# Antibody Fv variants against small ribosomal subunit protein bS6

Target, small ribosomal subunit protein bS6: MRRYEMMIIVTDTLEEEAAVAAFDRAKDILAQQGGTLLDEAWWGRRKLAYEINKRDFGYYGVLDFEGTSEAVAELERLLKISDDIVRFKTVRPEIRVRASA

Starting Fv: VH: EVQLVESGGGLVQPGRSLRLSCTASGFTLSNWTIDWVRQAPGKGLEWVAEIQHKGAGHHTEYAESVKGRFTISRDDSKSIVYLQMNSLRTEDTALYYCTRISRFYIDGVIVKAMSVWGKGTTVTVSS VL: DIQMTQSPSSVSASVGDRVTITCRASQSISSYLNWYQQKPGKAPKLLIYKASRLRSGVPSRFSGSGSGTDFTLTISSLQPEDFASYFCQQTYSYPWTFGGGTKVEME

Predicted structure:
């Protein structure tokens, strides 16, 4: 079990309630994979970074959670194939070099 | 580990200035709103200031008791939030905490809570 | 500003007791009410948000209720680690304001 932060951007083609539902599905997947949600921050609709085809908007949400690397990999796989998810980014805790190093 | 560590407290005379730092680690500071809360010795908690995340334009809010004297700011590239405290008064004596703010979407509204706290840094303003 | 009046200011209790702490707002704050626990020499810890929602990892013996102006925090069966001070906080409008605190101490 390690602690992760995941930022998720949902398409602005949805109304906010539907965008929140897409964000909530990510939480559901995490729970199904044995992860534990520890904190969250829903920012709502905001302007995307300019590196994404100009000035598009999206819904931003952040998850702070614990899980196995397998749980994160499965969550990332499902988010990648979802039509509603524009982008996500996972920040992992730094891997500590073992004492033998 | 998600951590907030405050520093920069000390003993100063009334009318002087201090700058507090809140160093964030284990998370991406630019994604989160940060507040300062203080606690006078043997007293309750008093909210001081807030600086919102990057996507909200770093909007700030202040308690009336510190408005015009204190300035909250952030440097997301260094993962630090600052509290510049000018024209200090004896009633500013307290343990100062920085906090990370959760934002829960519940029943169509945003609910905010102080979910991560540092251990605090002590400011004593005395002649 | 919204004033938060918390009572009692202290309570003496024994392990296993049911403890109830109240918080009253000077105007309606809907359900924008949080509860925090603070042990001596430690930072506060979030227990409950939006009046009744338990934070992940908080024991189920803690519960919150209320809306509008009157709110309660209940500890159904006090444990040794629950001796601490408890604070309510409104997040309905700036400035965020806290209750004066309730110290739960060993009888």
């Amino acid at each position: 079990m390690r602690r992760y932060e995941m930022m998720i951007i949902v398409t602005d083609t949805l109304e906010e309630e539907a965008a929140v539902a897409a964000f909530d599905r990510a939480k559901d997947i995490l729970a199904q994979q044995g992860g534990t949600l520890l904190d969250e921050a829903w920012w709502g609709r905001r302007k995307l970074a300019y590196e994404i085809n100009k000035r598009d908007f999206g819904y931003y949400g952040v998850l702070d959670f614990e899980g196995t690397s397998e749980a994160v990999a499965e969550l990332e796989r499902l988010l990648k194939i979802s039509d509603d998810i524009v982008r996500f980014k996972t920040v992992r805790p730094e891997i500590r070099v073992r004492a033998s190093a | 580990e998600v951590q907030l560590v405050e520093s920069g407290g000390g003993l100063v005379q009334p009318g002087r200035s201090l700058r507090l730092s809140c160093t964030a680690s284990g998370f991406t500071l630019s994604n989160w709103t940060i507040d300062w809360v203080r606690q006078a010795p043997g007293k309750g908690l008093e909210w001081v200031a807030e600086i919102q995340h990057k996507g909200a334009g770093h909007h700030t809010e202040y308690a009336e008791s510190v408005k015009g004297r204190f300035t909250i700011s952030r440097d997301d590239s260094k993962s630090i939030v600052y509290l510049q405290m000018n024209s200090l008064r004896t009633e500013d004596t307290a343990l100062y905490y920085c906090t990370r703010i959760s934002r829960f979407y519940i029943d169509g509204v945003i609910v905010k809570a102080m979910s991560v706290w540092g251990k605090g840094t002590t400011v004593t303003v005395s002649s | 500003d919204i004033q938060m009046t918390q009572s009692p200011s202290s309570v003496s209790a024994s392990v296993g007791d049911r403890v109830t702490i109240t918080c009253r707002a000077s105007q309606s704050i809907s359900s924008y009410l949080n509860w925090y626990q603070q042990k001596p020499g430690k930072a506060p810890k979030l227990l409950i948000y939006k009046a009744s929602r338990l934070r992940s990892g908080v024991p189920s013996r803690f519960s919150g209720s209320g809306s509008g102006t009157d709110f309660t925090l209940t500890i159904s069966s006090l444990q040794p680690e629950d001796f601490a001070s408890y604070f309510c906080q409104q997040t309905y409008s700036y400035p965020w304001t806290f209750g004066g605190g309730t110290k739960v101490e060993m009888e």

All structures and outcomes described here were predicted computationally, and none was tested by experiment.

## The tip of CDR-H2

H:Gly55Phe left predicted binding about where it started. (H: and L: mark the Fv's heavy and light chains, target residues have no prefix, and each chain is numbered sequentially.) The glycine had only grazed Arg46, whereas the phenylalanine lay against Arg46, Ala49 and Tyr60. Covering this extra surface brought no evident benefit, so the starting Fv remained the reference, the best design so far and the parent of the next mutant.

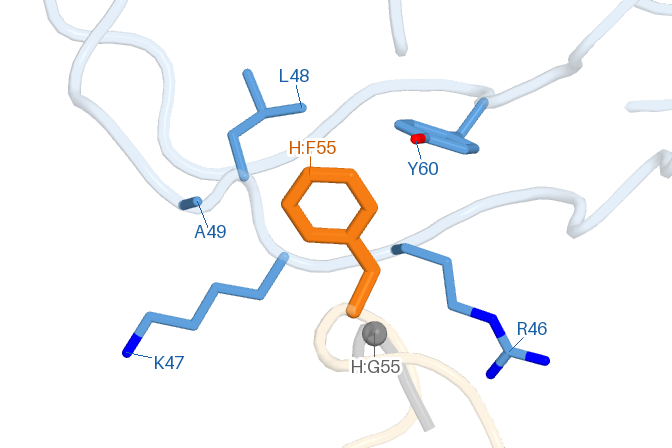
H:Gly55Phe near Arg46, Ala49 and Tyr60, with the old residue in gray, the new one in orange and target residues in blue. Dashes in these pictures mark polar contacts in a single prediction; the text counts only contacts that most of the models share.

## CDR-H3 along the target strand

The triple mutant H:Arg103Tyr + H:Phe104Tyr + H:Tyr105Phe was predicted to bind more tightly and became the reference. H:Tyr103 kept the main-chain hydrogen bonds to Glu40 and Trp42 and the contact with Ala41. It gave up the arginine's contact with Trp43 and its additional hydrogen bond to the Trp42 backbone, and rested against Trp42 instead. The other two rings kept their partners, while H:Trp32 gained a contact with Asp64. This comparison alone could not assign credit among the mutations.

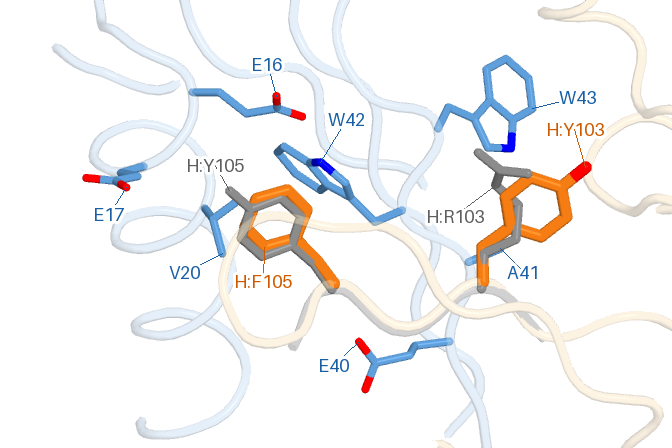
H:Arg103Tyr and H:Tyr105Phe beside Glu16, Val20 and the strand from Glu40 to Trp43.

With H:Phe105Tyr, which restored the starting residue, the modelled interface improved, and the mutation was carried forward. Either ring lay against Glu16 and Val20 of the helix and Trp42 of the strand, so the contacts did not explain the gain. A hydroxyl may simply suit a partly hydrophobic site bordered by glutamates.

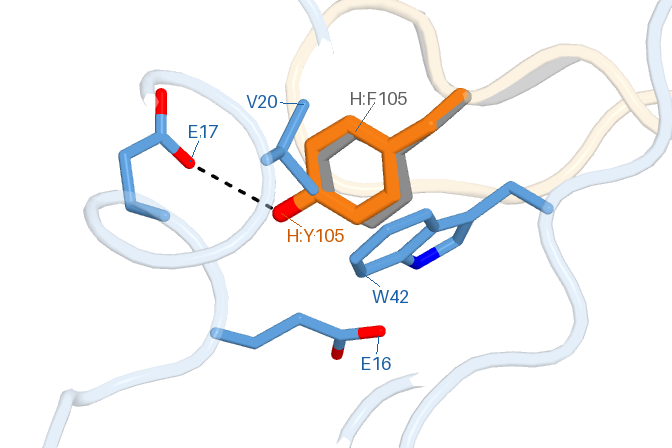
H:Phe105Tyr among Glu16, Glu17, Val20 and Trp42.

The reversion H:Tyr103Arg gave a mutant predicted to bind more weakly, so the tyrosine stayed. Arginine recovered its former contacts but lost the packing against Trp42, and H:Asn31 lost its packing against Trp43. Since main-chain pairing survived with both residues, the tyrosine's advantage probably lay in how its ring fitted against the strand.

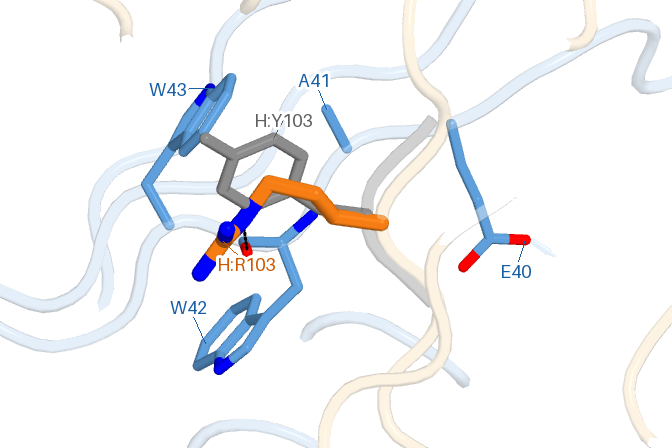
H:Tyr103Arg alongside Glu40, Ala41, Trp42 and Trp43.

H:Ser115Ala made the modelled interface deteriorate and was dropped. The serine had hydrogen-bonded to Asp39, which alanine, lacking the hydroxyl, scarcely reached. H:Tyr104 picked up a hydrogen bond to the same aspartate, but this apparently did not replace a polar partner at the base of the loop.

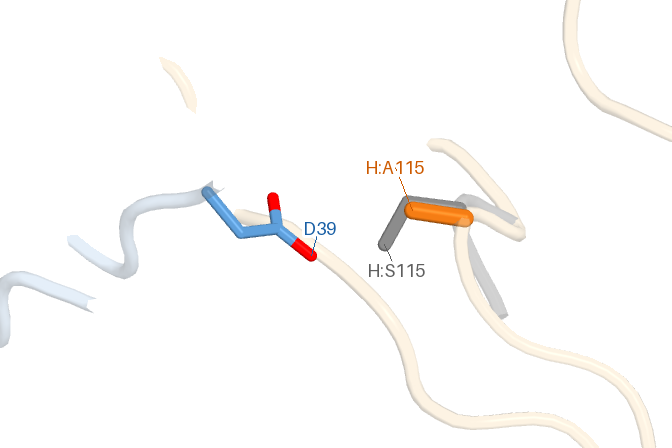
H:Ser115Ala next to Asp39.

## Around Trp43, Arg46 and Asp39

H:Ala56Trp was predicted to bind much more weakly than the reference. This CDR-H2 alanine had made only glancing contact with Arg46. The tryptophan leaned on Trp43 and hydrogen-bonded to its backbone, and H:His53 and H:Lys54 also made new contacts with Trp43. Those additions did not account for the loss, though accommodating an indole may have forced the loop into a less favorable arrangement.

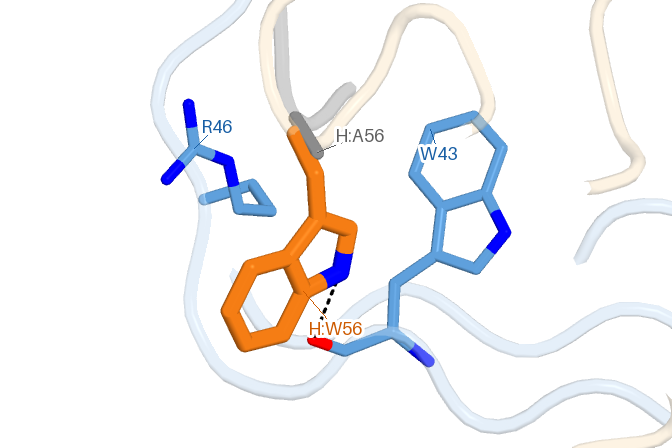
H:Ala56Trp with Trp43 and Arg46.

In CDR-H3, H:Ser102His caused the modelled interface to deteriorate sharply. The serine had supplied another hydrogen bond to Asp39. The mutant could not be placed reliably on the target, so its contacts could not be read. Plausibly, an imidazole was too bulky immediately beside the segment that paired with the target strand.

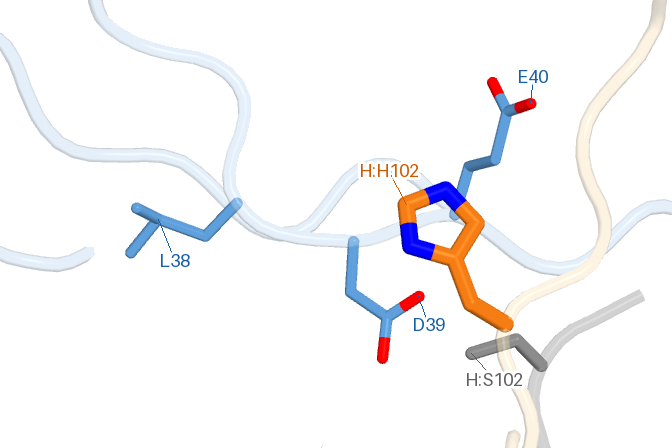
H:Ser102His near Leu38, Asp39 and Glu40.

For H:Ala56Lys, the prediction was much weaker binding. The lysine lay against Arg46, bringing two positive charges together where the alanine had hardly made contact. Repulsion probably contributed, but as neutral tryptophan had also fared badly, the simplest reading was that this position favored a small side chain.

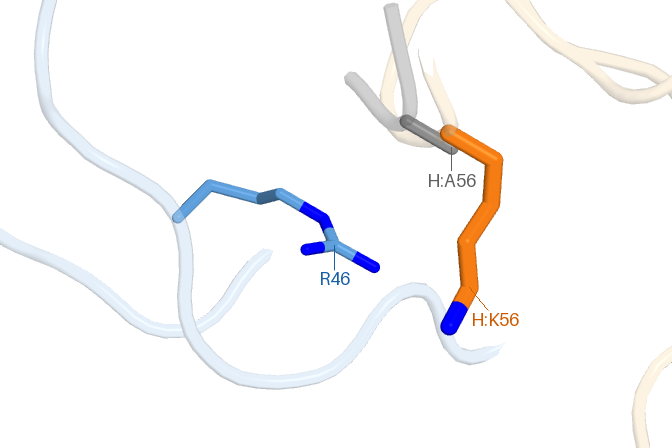
H:Ala56Lys beside Arg46.

H:His53Asp was also predicted to bind far more weakly, leaving the reference unchanged. Aspartate kept the histidine's contact with Trp43 and added a salt bridge to Arg46. Elsewhere, H:Tyr104 gained a hydrogen bond to Asp39 and H:Trp32 lost contact with Asp64. A carboxylate is costly to desolvate and probably made a poorer neighbor for the indole than the histidine ring had, even with an arginine to pair with.

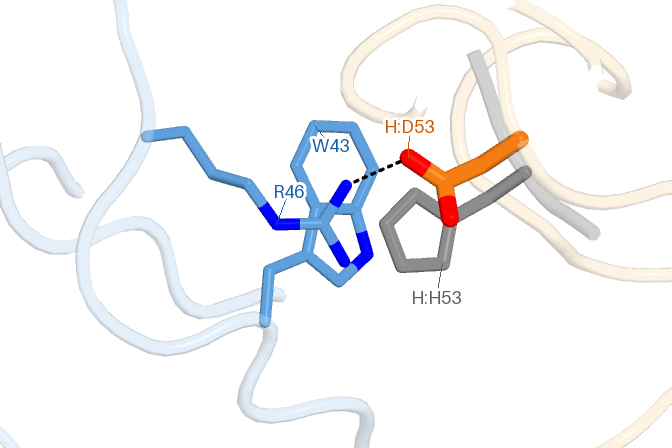
H:His53Asp near Trp43 and Arg46.

## CDR-H1 on the sheet and the flanks of CDR-H3

With H:Asn31Thr, the modelled interface deteriorated. Both residues hydrogen-bonded to Glu5, touched Trp43 and made a backbone hydrogen bond with it, but threonine exchanged the contact with Val62 for one with Met7. Its short, branched side chain may have fitted this part of the sheet less well.

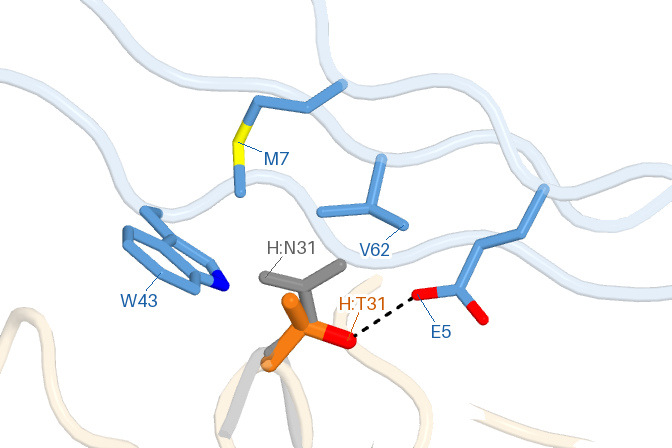
H:Asn31Thr among Glu5, Met7, Trp43 and Val62.

H:Tyr105Asn weakened predicted binding substantially. Asparagine still touched Val20 and Trp42 and gained a backbone hydrogen bond with Glu40, but no longer reached Glu16. Asp39 acquired a hydrogen bond from H:Tyr104 and a salt bridge from L:Arg55. These polar additions seemed a poor substitute for a broad ring spanning helix and strand.

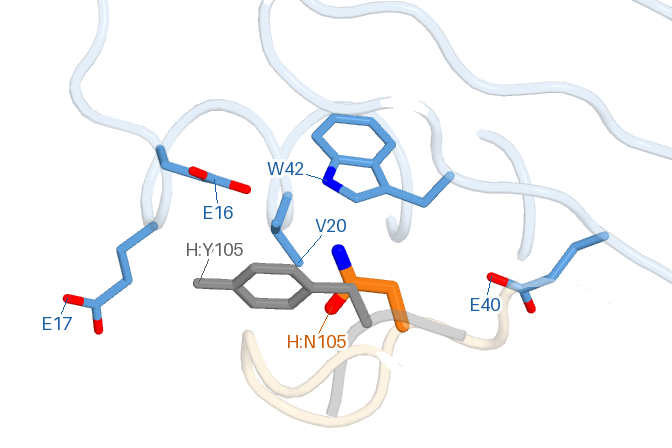
H:Tyr105Asn with Glu16, Val20, Glu40 and Trp42.

The combination H:Phe27Arg + H:Ser102Asn + H:Tyr103Gly made the modelled interface deteriorate severely, and the reference stood. Before mutation, H:Phe27 had brushed Glu5 and Pro93, H:Ser102 had bonded to Asp39, and H:Tyr103 had paired with the strand. The mutant's position on the target was too uncertain to interpret. Enlarging the serine and replacing its neighbor with flexible glycine could have unsettled CDR-H3, but no single mutation could be blamed.

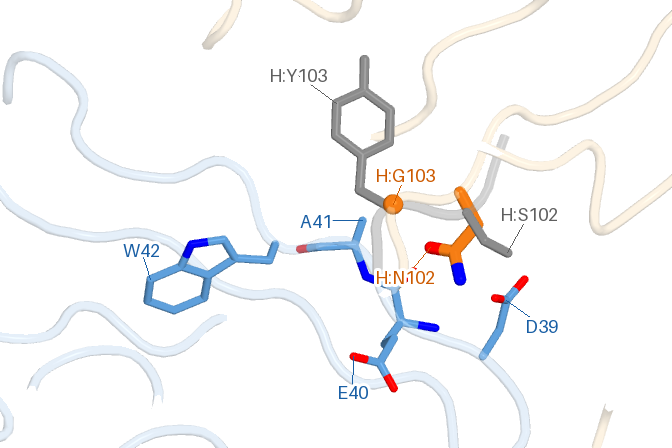
H:Ser102Asn and H:Tyr103Gly, superimposed on the reference pose, beside Asp39, Glu40, Ala41 and Trp42.

H:Asn31Trp was predicted to bind more tightly, and this mutant became the reference. The indole gave up the asparagine's hydrogen bond to Glu5 and its packing against Trp43, but spread across Glu5, Met6, Met7, Val62 and Val91. The backbone hydrogen bond with Trp43 persisted, and H:Tyr105 gained contact with Glu17. Where threonine had traded Val62 for Met7, tryptophan reached both, suggesting that broad coverage of this largely hydrophobic patch outweighed the lost hydrogen bond.

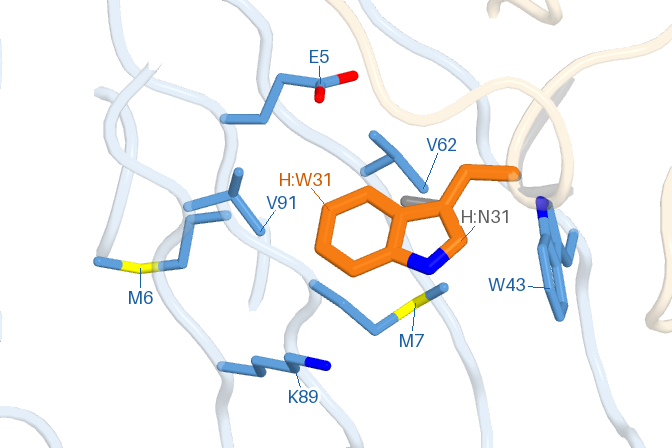
H:Asn31Trp with Glu5, Met6, Met7, Trp43, Val62 and Val91.

## Aromatic contacts across the heavy-chain loops

H:Trp31Phe + H:His53Asp + H:Tyr104Phe was predicted to bind much more weakly and was not kept. H:Phe31 lay against Trp43 but fell short of Met6 and Val91, H:Asp53 again paired with Arg46, and H:Phe104 stayed against Glu40. H:Tyr105 lost both its packing and its hydrogen bond with Glu17. The aspartate had been very damaging alone and was a likely contributor, but the individual effects were not separable here.

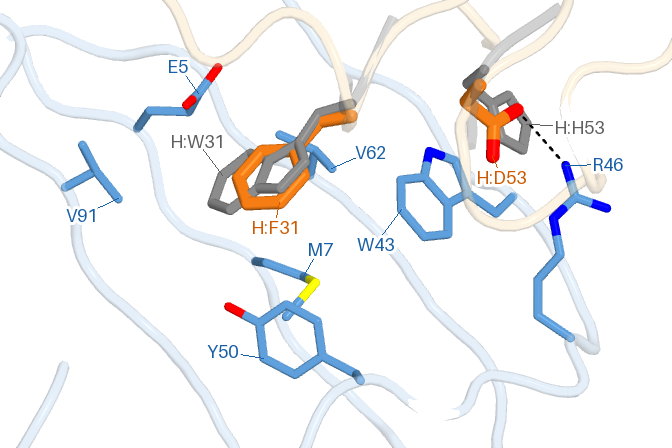
H:Trp31Phe and H:His53Asp with Glu5, Met7, Trp43, Arg46, Val62 and Val91.

H:Tyr104Arg made no appreciable difference to predicted binding, so the reference kept its tyrosine. Arginine preserved the contact with Glu40 and formed a salt bridge to Asp39, while H:Ser102 lost its hydrogen bond to that aspartate. One interaction may simply have replaced the other.

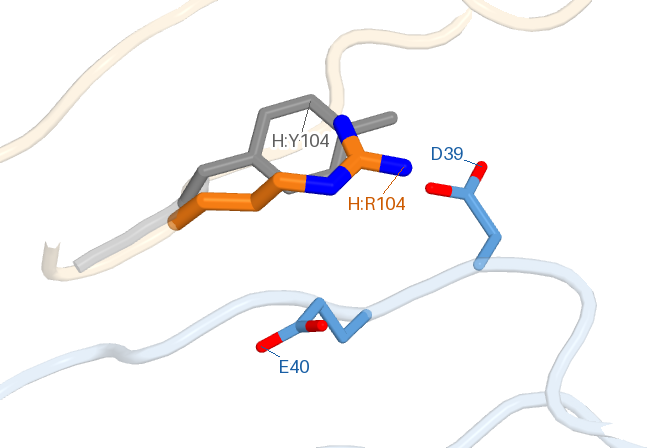
H:Tyr104Arg beside Asp39 and Glu40.

## The interface as a whole

The best design carried H:Asn31Trp + H:Arg103Tyr + H:Phe104Tyr. It was predicted to bind far more tightly than the starting Fv, and its interface was modelled with confidence.

Its sequence: VH: EVQLVESGGGLVQPGRSLRLSCTASGFTLSWWTIDWVRQAPGKGLEWVAEIQHKGAGHHTEYAESVKGRFTISRDDSKSIVYLQMNSLRTEDTALYYCTRISYYYIDGVIVKAMSVWGKGTTVTVSS VL: DIQMTQSPSSVSASVGDRVTITCRASQSISSYLNWYQQKPGKAPKLLIYKASRLRSGVPSRFSGSGSGTDFTLTISSLQPEDFASYFCQQTYSYPWTFGGGTKVEME

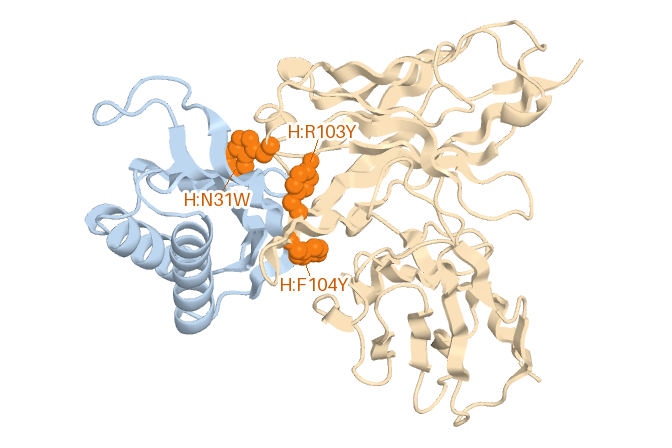
The whole complex, with bS6 in pale blue, the Fv in pale orange and the side chains of H:Trp31, H:Tyr103 and H:Tyr104 as orange spheres.

The predictions favored a heavy-chain interface that combined main-chain pairing with well-placed rings. H:Tyr103 paired with Glu40 and Trp42 and was preferred to arginine. H:Tyr105 bridged the helix and Trp42, outperforming both phenylalanine and asparagine, while H:Trp31 covered the patch around Met7, Val62 and Val91. H:Tyr104 was more negotiable, as arginine served about equally well.

Around Asp39, the models favored small hydroxyl-bearing residues, H:Ser102 and H:Ser115. The salt bridges from H:Arg100 to Asp39 and Asp64, the hydrogen bonds from H:Thr28 and H:Trp32 to Glu5, and the packing of H:Ile110 against Trp42 also formed part of the interface, though none was probed by mutation.

In CDR-H2, the predictions favored keeping H:His53 against Trp43 and a small residue at H:Ala56. The changes to avoid were a carboxylate in place of that histidine, bulk or positive charge at that alanine, enlargement of H:Ser102, and loss of the H:Ser115 hydroxyl or the H:Tyr105 ring. Near Arg46, neither extra packing nor a new salt bridge was enough to tighten predicted binding.